# Shaping a nanobody against a recombinase catalytic domain

The target is a resolvase/invertase-type recombinase catalytic domain-containing protein from Eubacteriales, possibly just one domain of it: MNKYNGTYMYEGLLFIKSMMSFNNVMKQAVEDQAYAFKVGIECNDVAVDDGVSTSVDREQMRNLIEKLETGKYAVLVVEDIYDITRNPEDLMAMMDRINNLVVTIFDLGTMSARYNNHAVEC

The starting binder is a 124-residue nanobody: QVQLQESGGGLVQAGGSLRLSCTVSGRTSSTSVIGWFRQAAGKGREFVAAMQWSRGSTYHTDSVKGRFTISKDSAKNTMYLQMNSLKPEDTAVYYCAHVDVAEVDDSDDEPDNWGQGTQVTVSS

Predicted starting complex, target first:
Amino acid sequence: MNKYNGTYMYEGLLFIKSMMSFNNVMKQAVEDQAYAFKVGIECNDVAVDDGVSTSVDREQMRNLIEKLETGKYAVLVVEDIYDITRNPEDLMAMMDRINNLVVTIFDLGTMSARYNNHAVEC
Amino acid sequence: QVQLQESGGGLVQAGGSLRLSCTVSGRTSSTSVIGWFRQAAGKGREFVAAMQWSRGSTYHTDSVKGRFTISKDSAKNTMYLQMNSLKPEDTAVYYCAHVDVAEVDDSDDEPDNWGQGTQVTVSS
Repeated sequence: MNKYNGTYMYEGLLFIKSMMSFNNVMKQAVEDQAYAFKVGIECNDVAVDDGVSTSVDREQMRNLIEKLETGKYAVLVVEDIYDITRNPEDLMAMMDRINNLVVTIFDLGTMSARYNNHAVEC
Repeated sequence: QVQLQESGGGLVQAGGSLRLSCTVSGRTSSTSVIGWFRQAAGKGREFVAAMQWSRGSTYHTDSVKGRFTISKDSAKNTMYLQMNSLKPEDTAVYYCAHVDVAEVDDSDDEPDNWGQGTQVTVSS
């Protein structure tokens, strides 16, 4: 763990969508936290979605947005951007909503930030 | 080896609050996770909330929708579950449990150690 040497660790919320057992989800969370840490993101909170619902309006997603609206997190970390939703139009809309909260989405599957490119072109 | 003891359960009216305690003794590690589970009559155990014991990172299921808060008093080696706005469907035996995630392999689906449980009953 480094401290501030003129830089800040970003506060992240780690989102895990998984139907695995408790032990394996917790192991996955620890591994994902380590990956995020390597790129300057400290995930002190984890939101787990058991994968029962696929709706973008699911309770787990509404609760995730409420947490982001607190302003506590600068980054939402996902294992795969499509864990938010598989529907492309809904995904784009949700990404806009999250980015408008001044929250960057970091995708561990690509090890990159994901943005809504429409805002840049307008 | 880790030992866990729950307390604070009881009978409460709907809309009320309870705080459960889990006293943790024995050796934990940097990768220890301690969590709250509940089991309603005739149902399987379900995860409620957990925390990394040394780091303090928290994990929540959304089934309790912000009504429950997990916390720790490190001086007392005690984890708490603050339960607010209780509903009859929260009636269950509540357990705390420990797992060291560094020791988990593919066959280890549930925590190593469980407390004896504490009954929470929410009347309408």

The site centres on a target helix bearing Phe22, Met26, Val30 and Gln33, beside a strand that includes Cys43 and Val46. Numbering is sequential along each chain, not by an antibody scheme. All structures and the effects of every substitution are computed, not measured.

## CDR2 and CDR3 along the helix

Trial 1 pairs Q52I with G56S in CDR2. Gln52 hydrogen-bonds to target Gln33, while Gly56 has no steady contact. Predicted binding surpasses that of the starting design, and both substitutions are carried forward. Ile52 rests against target Val30, Ser56 makes no steady contact, and binder Tyr59 loses target Met26 and Ala29. Hydrophobic packing at 52 may explain the gain, but the two changes are not separated.

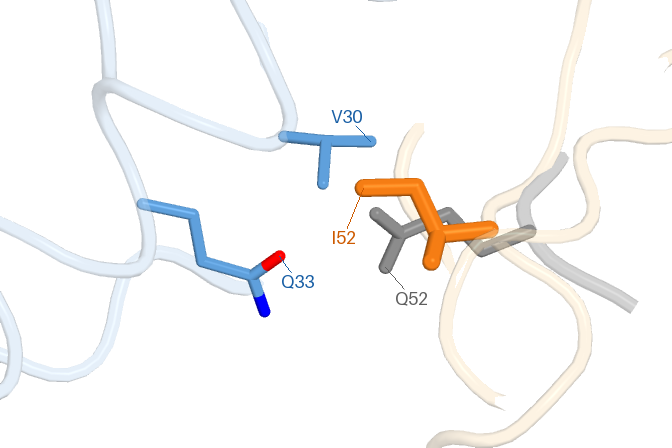
Q52I with target Val30 and Gln33, showing the old side chain in gray, the new one in orange and target residues in blue. In every panel, a dashed line is a polar contact in that particular model; a bond that most other predictions lack is treated as absent in the text.

Trial 2 makes D109I in CDR3, where Asp109 touches target Ser21 and forms backbone hydrogen bonds with Ser21 and Asn23. So edited, the binder is expected to bind far less strongly. No reliable pose emerges. Aspartate may suit the polar start of the helix, or help shape the loop.

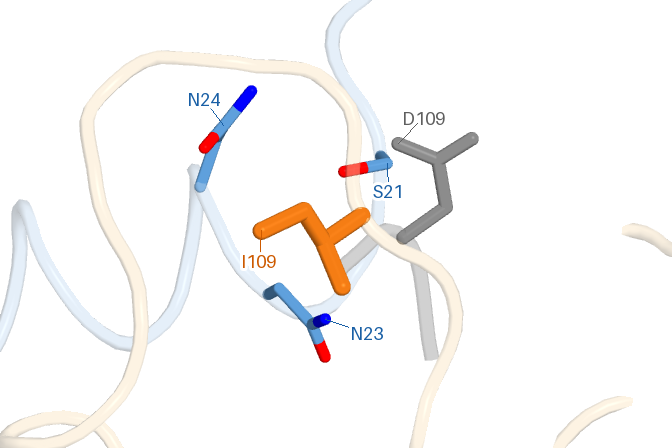
D109I with target Ser21, Asn23 and Asn24.

Trial 3 makes R55Y in CDR2. Arg55 lies against target Gln33 and forms a salt bridge with Glu42. The substitution yields a stronger predicted binder and is kept. Tyr55 packs against target Gln33 and Phe37, and this aromatic contact apparently outweighs the lost charge pair.

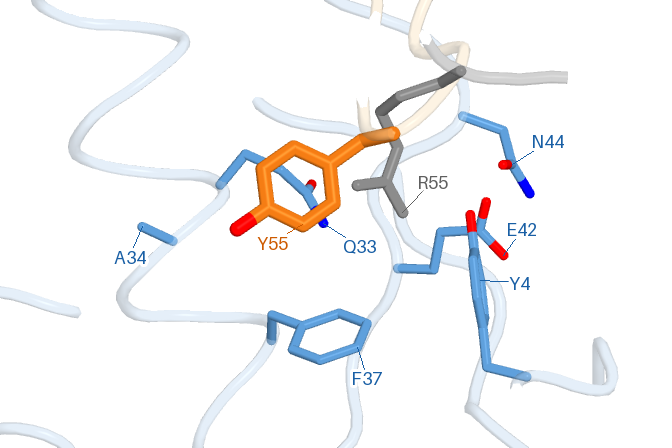
R55Y with target Gln33, Phe37 and Glu42.

Trial 4 makes E110T in CDR3, where Glu110 has a backbone hydrogen bond to target Asn23. Predicted binding resembles that of the best design so far, which keeps Glu110. Thr110 makes the same bond, so the side chain probably matters little.

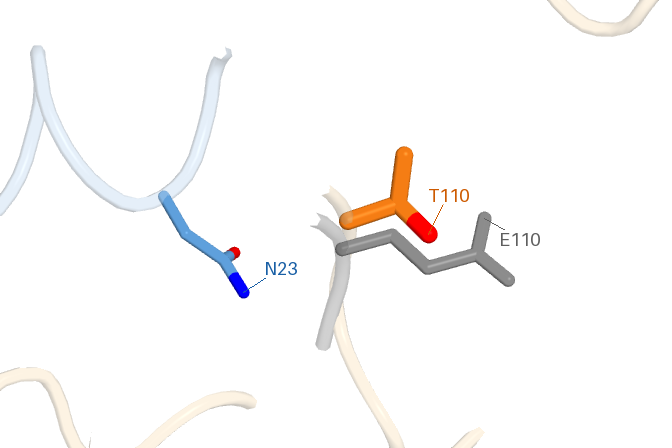
E110T with target Asn23.

Trial 5 makes Y55D, replacing the ring that meets target Gln33 and Phe37. This binder is expected to bind much less strongly. Asp55 finds no steady partner, and binder Lys65 loses its salt bridge to target Glu66. A short, charged side chain seems unable to cover the surface that tyrosine does.

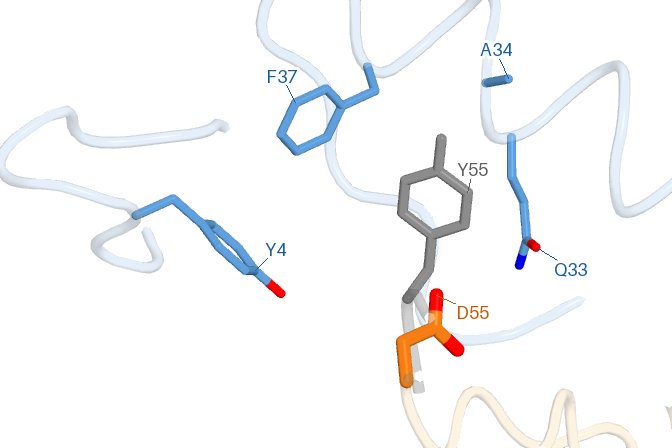
Y55D with target Gln33, Ala34 and Phe37.

Trial 6 makes V99N in CDR3, where Val99 only grazes target Phe22 and Asn23. The result is a far weaker predicted binder. Asn99 hydrogen-bonds to target Asn23, but binder Thr58 loses its backbone pairing with target Asn44. Burying a polar group near the phenylalanine may cost more than the new bond returns.

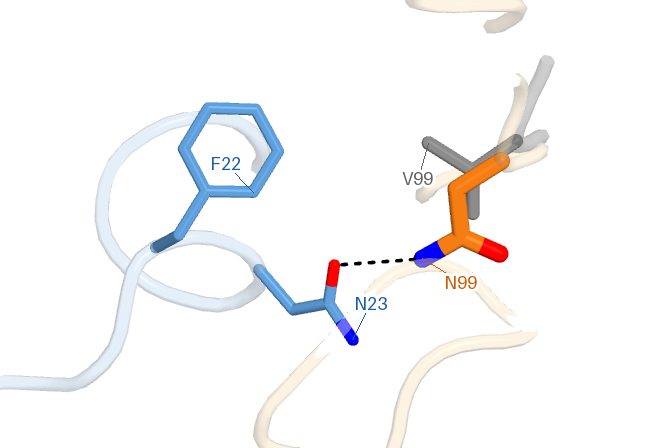
V99N with target Phe22 and Asn23.

Trial 7 makes V99D at the same light contact. Predicted binding falls far behind that of the best design so far, and no dependable pose is found. Both polar replacements suggest that valine does more than its sparse contacts show, perhaps by supporting CDR3.

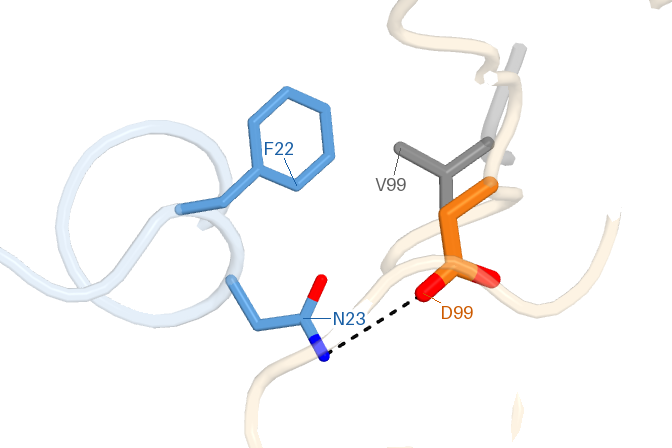
V99D with target Phe22 and Asn23.

## The surface around target Met26

Trial 8 makes V33L in CDR1, where Val33 packs against target Met26. The edited binder is expected to bind far less strongly. Leu33 reaches target Phe22 as well as Met26, but binder Thr31, Ala50 and Ile52 lose target Val30, Phe22 and Ala29, respectively. The larger side chain probably props the surfaces apart.

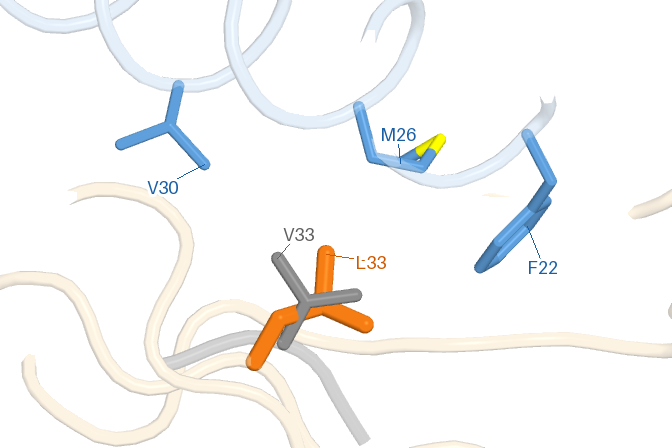
V33L with target Phe22, Met26 and Val30.

Trial 9 makes Y59M in CDR2, where Tyr59 lies on target Val46 and Val48. This leaves an about equally good predicted binder, and tyrosine stays. Met59 holds both contacts and adds target Met26, suggesting that either large side chain can cover this hydrophobic patch.

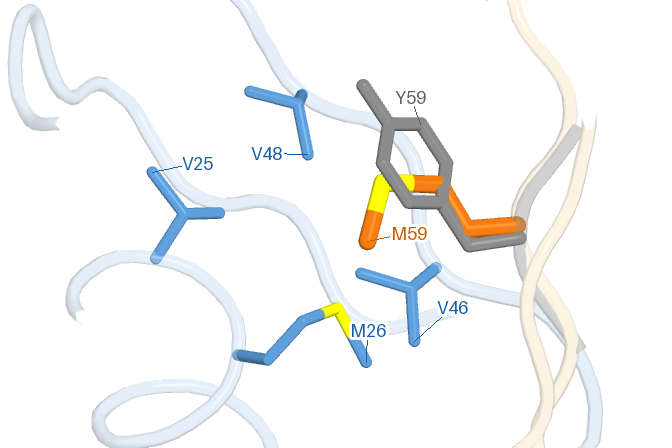
Y59M with target Met26, Val46 and Val48.

Trial 10 makes A50M in CDR2, where Ala50 sits against target Phe22. Predicted binding trails that of the best design so far. Met50 contacts target Met26 instead, and binder Thr58 loses its backbone pairing with target Asn44. The space seems better suited to a small residue.

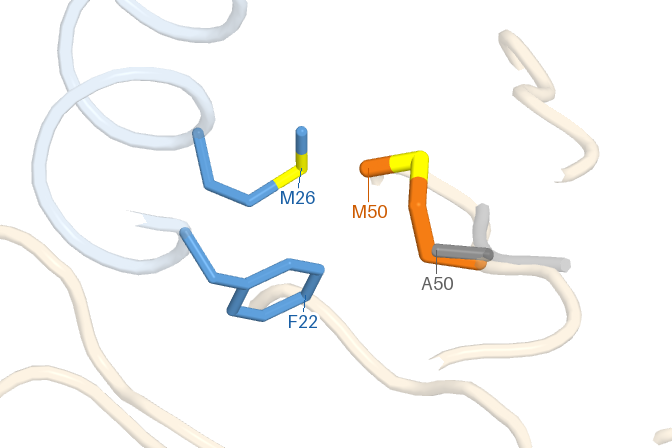
A50M with target Phe22 and Met26.

## The loops on either side of the core

Trial 11 combines Y55K and V99L. Tyr55 meets target Gln33 and Phe37, while Val99 brushes target Phe22 and Asn23. With both changes, the binder is expected to bind much less strongly. Lys55 has no steady contact, Leu99 packs against target Asn23 and Met26, and binder Thr31, Ile52 and Ser57 each lose a contact. The missing ring, crowding at 99 or both could be responsible.

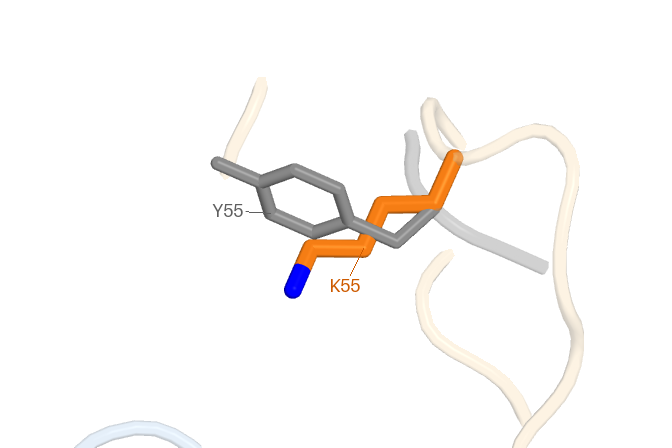
Y55K, with the old binder laid onto the new pose and no target residue close enough to draw.

Trial 12 combines T58L in CDR2 with D108N in CDR3. Thr58 pairs backbone to backbone with target Asn44 and Val46 and makes a further hydrogen bond to the Asn44 backbone. Asp108 has a backbone hydrogen bond to target Asn23. The pair gives a weaker predicted binder. Asn108 keeps its bond, whereas Leu58 retains only the Val46 pairing. Looser attachment to the strand is a plausible cause, though neither substitution is tested alone.

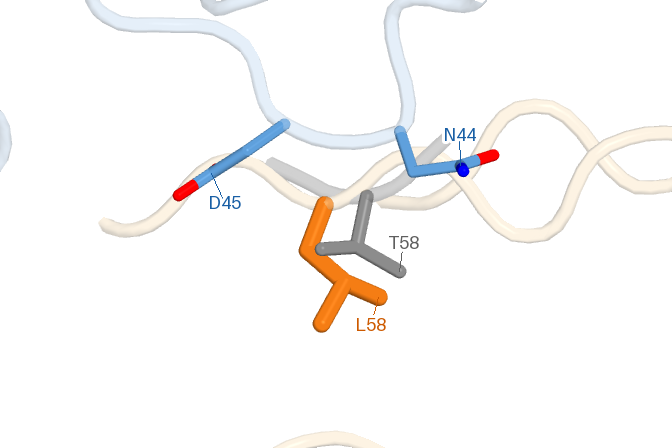
T58L with target Asn44 and Asp45.

Trial 13 makes V101P in CDR3, where Val101 touches target Met26, Lys27 and Val30. Predicted binding falls short of that of the best design so far. Pro101 keeps the first two contacts but loses Val30, while binder Asp106 gains a backbone hydrogen bond to target Asn24. Proline may cover less of the helix or constrain the loop awkwardly.

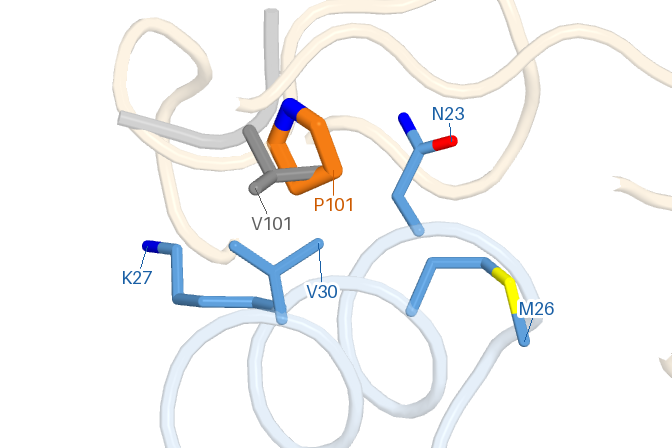
V101P with target Met26, Lys27 and Val30.

Trial 14 makes D106T in CDR3, where Asp106 skims target Asn24. This binder is expected to bind about as strongly, and the substitution is not kept. Thr106 is just as peripheral, which probably explains the tolerance.

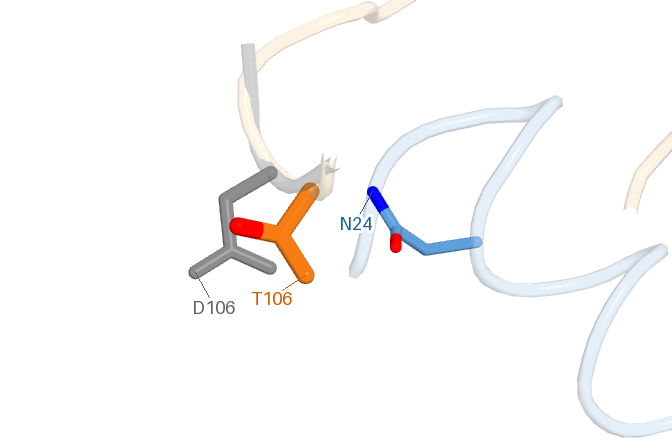
D106T with target Asn24.

## CDR2 between helix and strand

Trial 15 makes I52W, where Ile52 now packs against target Ala29 and Val30. The substitution leaves a weaker predicted binder. Trp52 touches target Met26, Ala29 and Val46 and hydrogen-bonds to the Met26 backbone. However, binder Thr31, Tyr55 and Ser57 lose target Val30, Phe37 and Cys43, respectively. The bulky ring seems to win its contacts at its neighbours' expense.

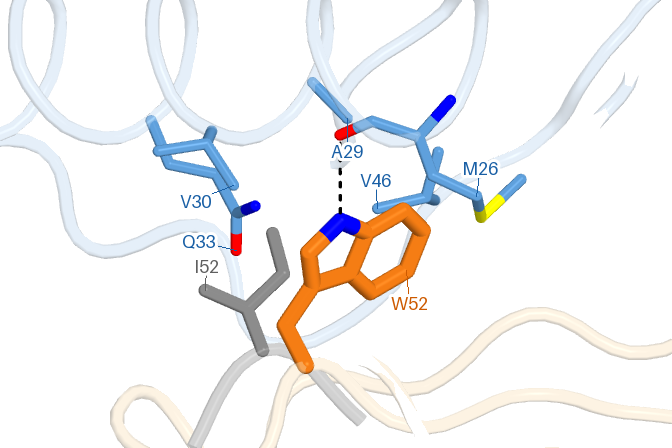
I52W with target Met26, Ala29, Val30 and Val46.

Trial 16 makes I52A at the same contact with target Ala29 and Val30. Predicted binding drops far below that of the best design so far. Ala52 has no steady contact, and binder Tyr55 loses target Gln33 and Phe37, although binder Tyr59 gains target Ala29 and a hydrogen bond to Gln33. A medium-sized hydrophobic residue at 52 probably helps seat the whole loop.

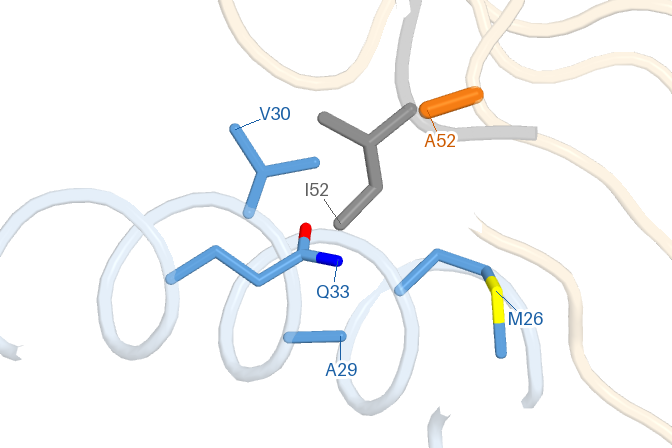
I52A with target Ala29, Val30 and Gln33.

Trial 17 makes S57T. Ser57 touches target Asn44 and hydrogen-bonds to the backbone of Cys43. The edited binder is expected to bind more strongly, and the substitution is kept. Thr57 preserves that bond, packs against target Cys43 and also hydrogen-bonds to target Gln33. The added methyl may fill space and orient the hydroxyl between helix and strand.

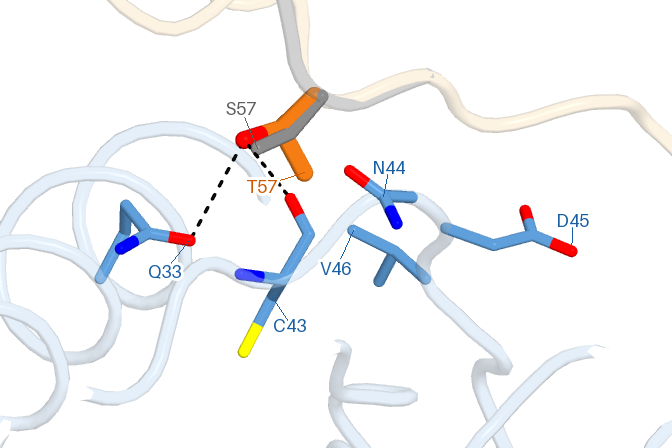
S57T with target Gln33, Cys43 and Asn44.

## The whole interface

The best design overall carries Q52I, R55Y, G56S and S57T, all in CDR2. Its interface is modelled with confidence, and its predicted binding is far stronger than that of the starting design.

Its sequence is: QVQLQESGGGLVQAGGSLRLSCTVSGRTSSTSVIGWFRQAAGKGREFVAAMIWSYSTTYHTDSVKGRFTISKDSAKNTMYLQMNSLKPEDTAVYYCAHVDVAEVDDSDDEPDNWGQGTQVTVSS

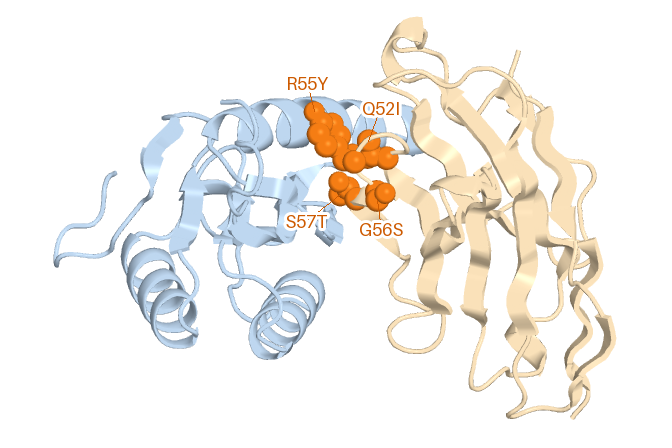
The final complex, with the target pale blue, the binder pale orange and side chains that differ from the start as orange spheres.

The predictions favor a close hydrophobic fit around target Phe22, Met26 and Val30. Binder Val33 and Ala50 do better than the larger residues tried, and valine is preferred at 99 and 101. Binder Phe37, Phe47 and Pro111 also surround target Phe22, but are untested.

In CDR2, they favor a medium-sized hydrophobic side chain at 52, an aromatic ring at 55 against target Phe37, and threonine at 57 linking helix and strand. Thr58 is worth retaining for its bonds to the strand, while 59 accepts tyrosine or methionine. In CDR3, Asp109 is favored at the start of the helix, whereas 106 and 110 tolerate threonine.

The changes predicted to be worth avoiding are added bulk at 33 and 50, very small or very large residues at 52, aspartate at 55, polar residues at 99, proline at 101 and isoleucine at 109. Across this site, a new contact tends to be a poor trade when it displaces those around it.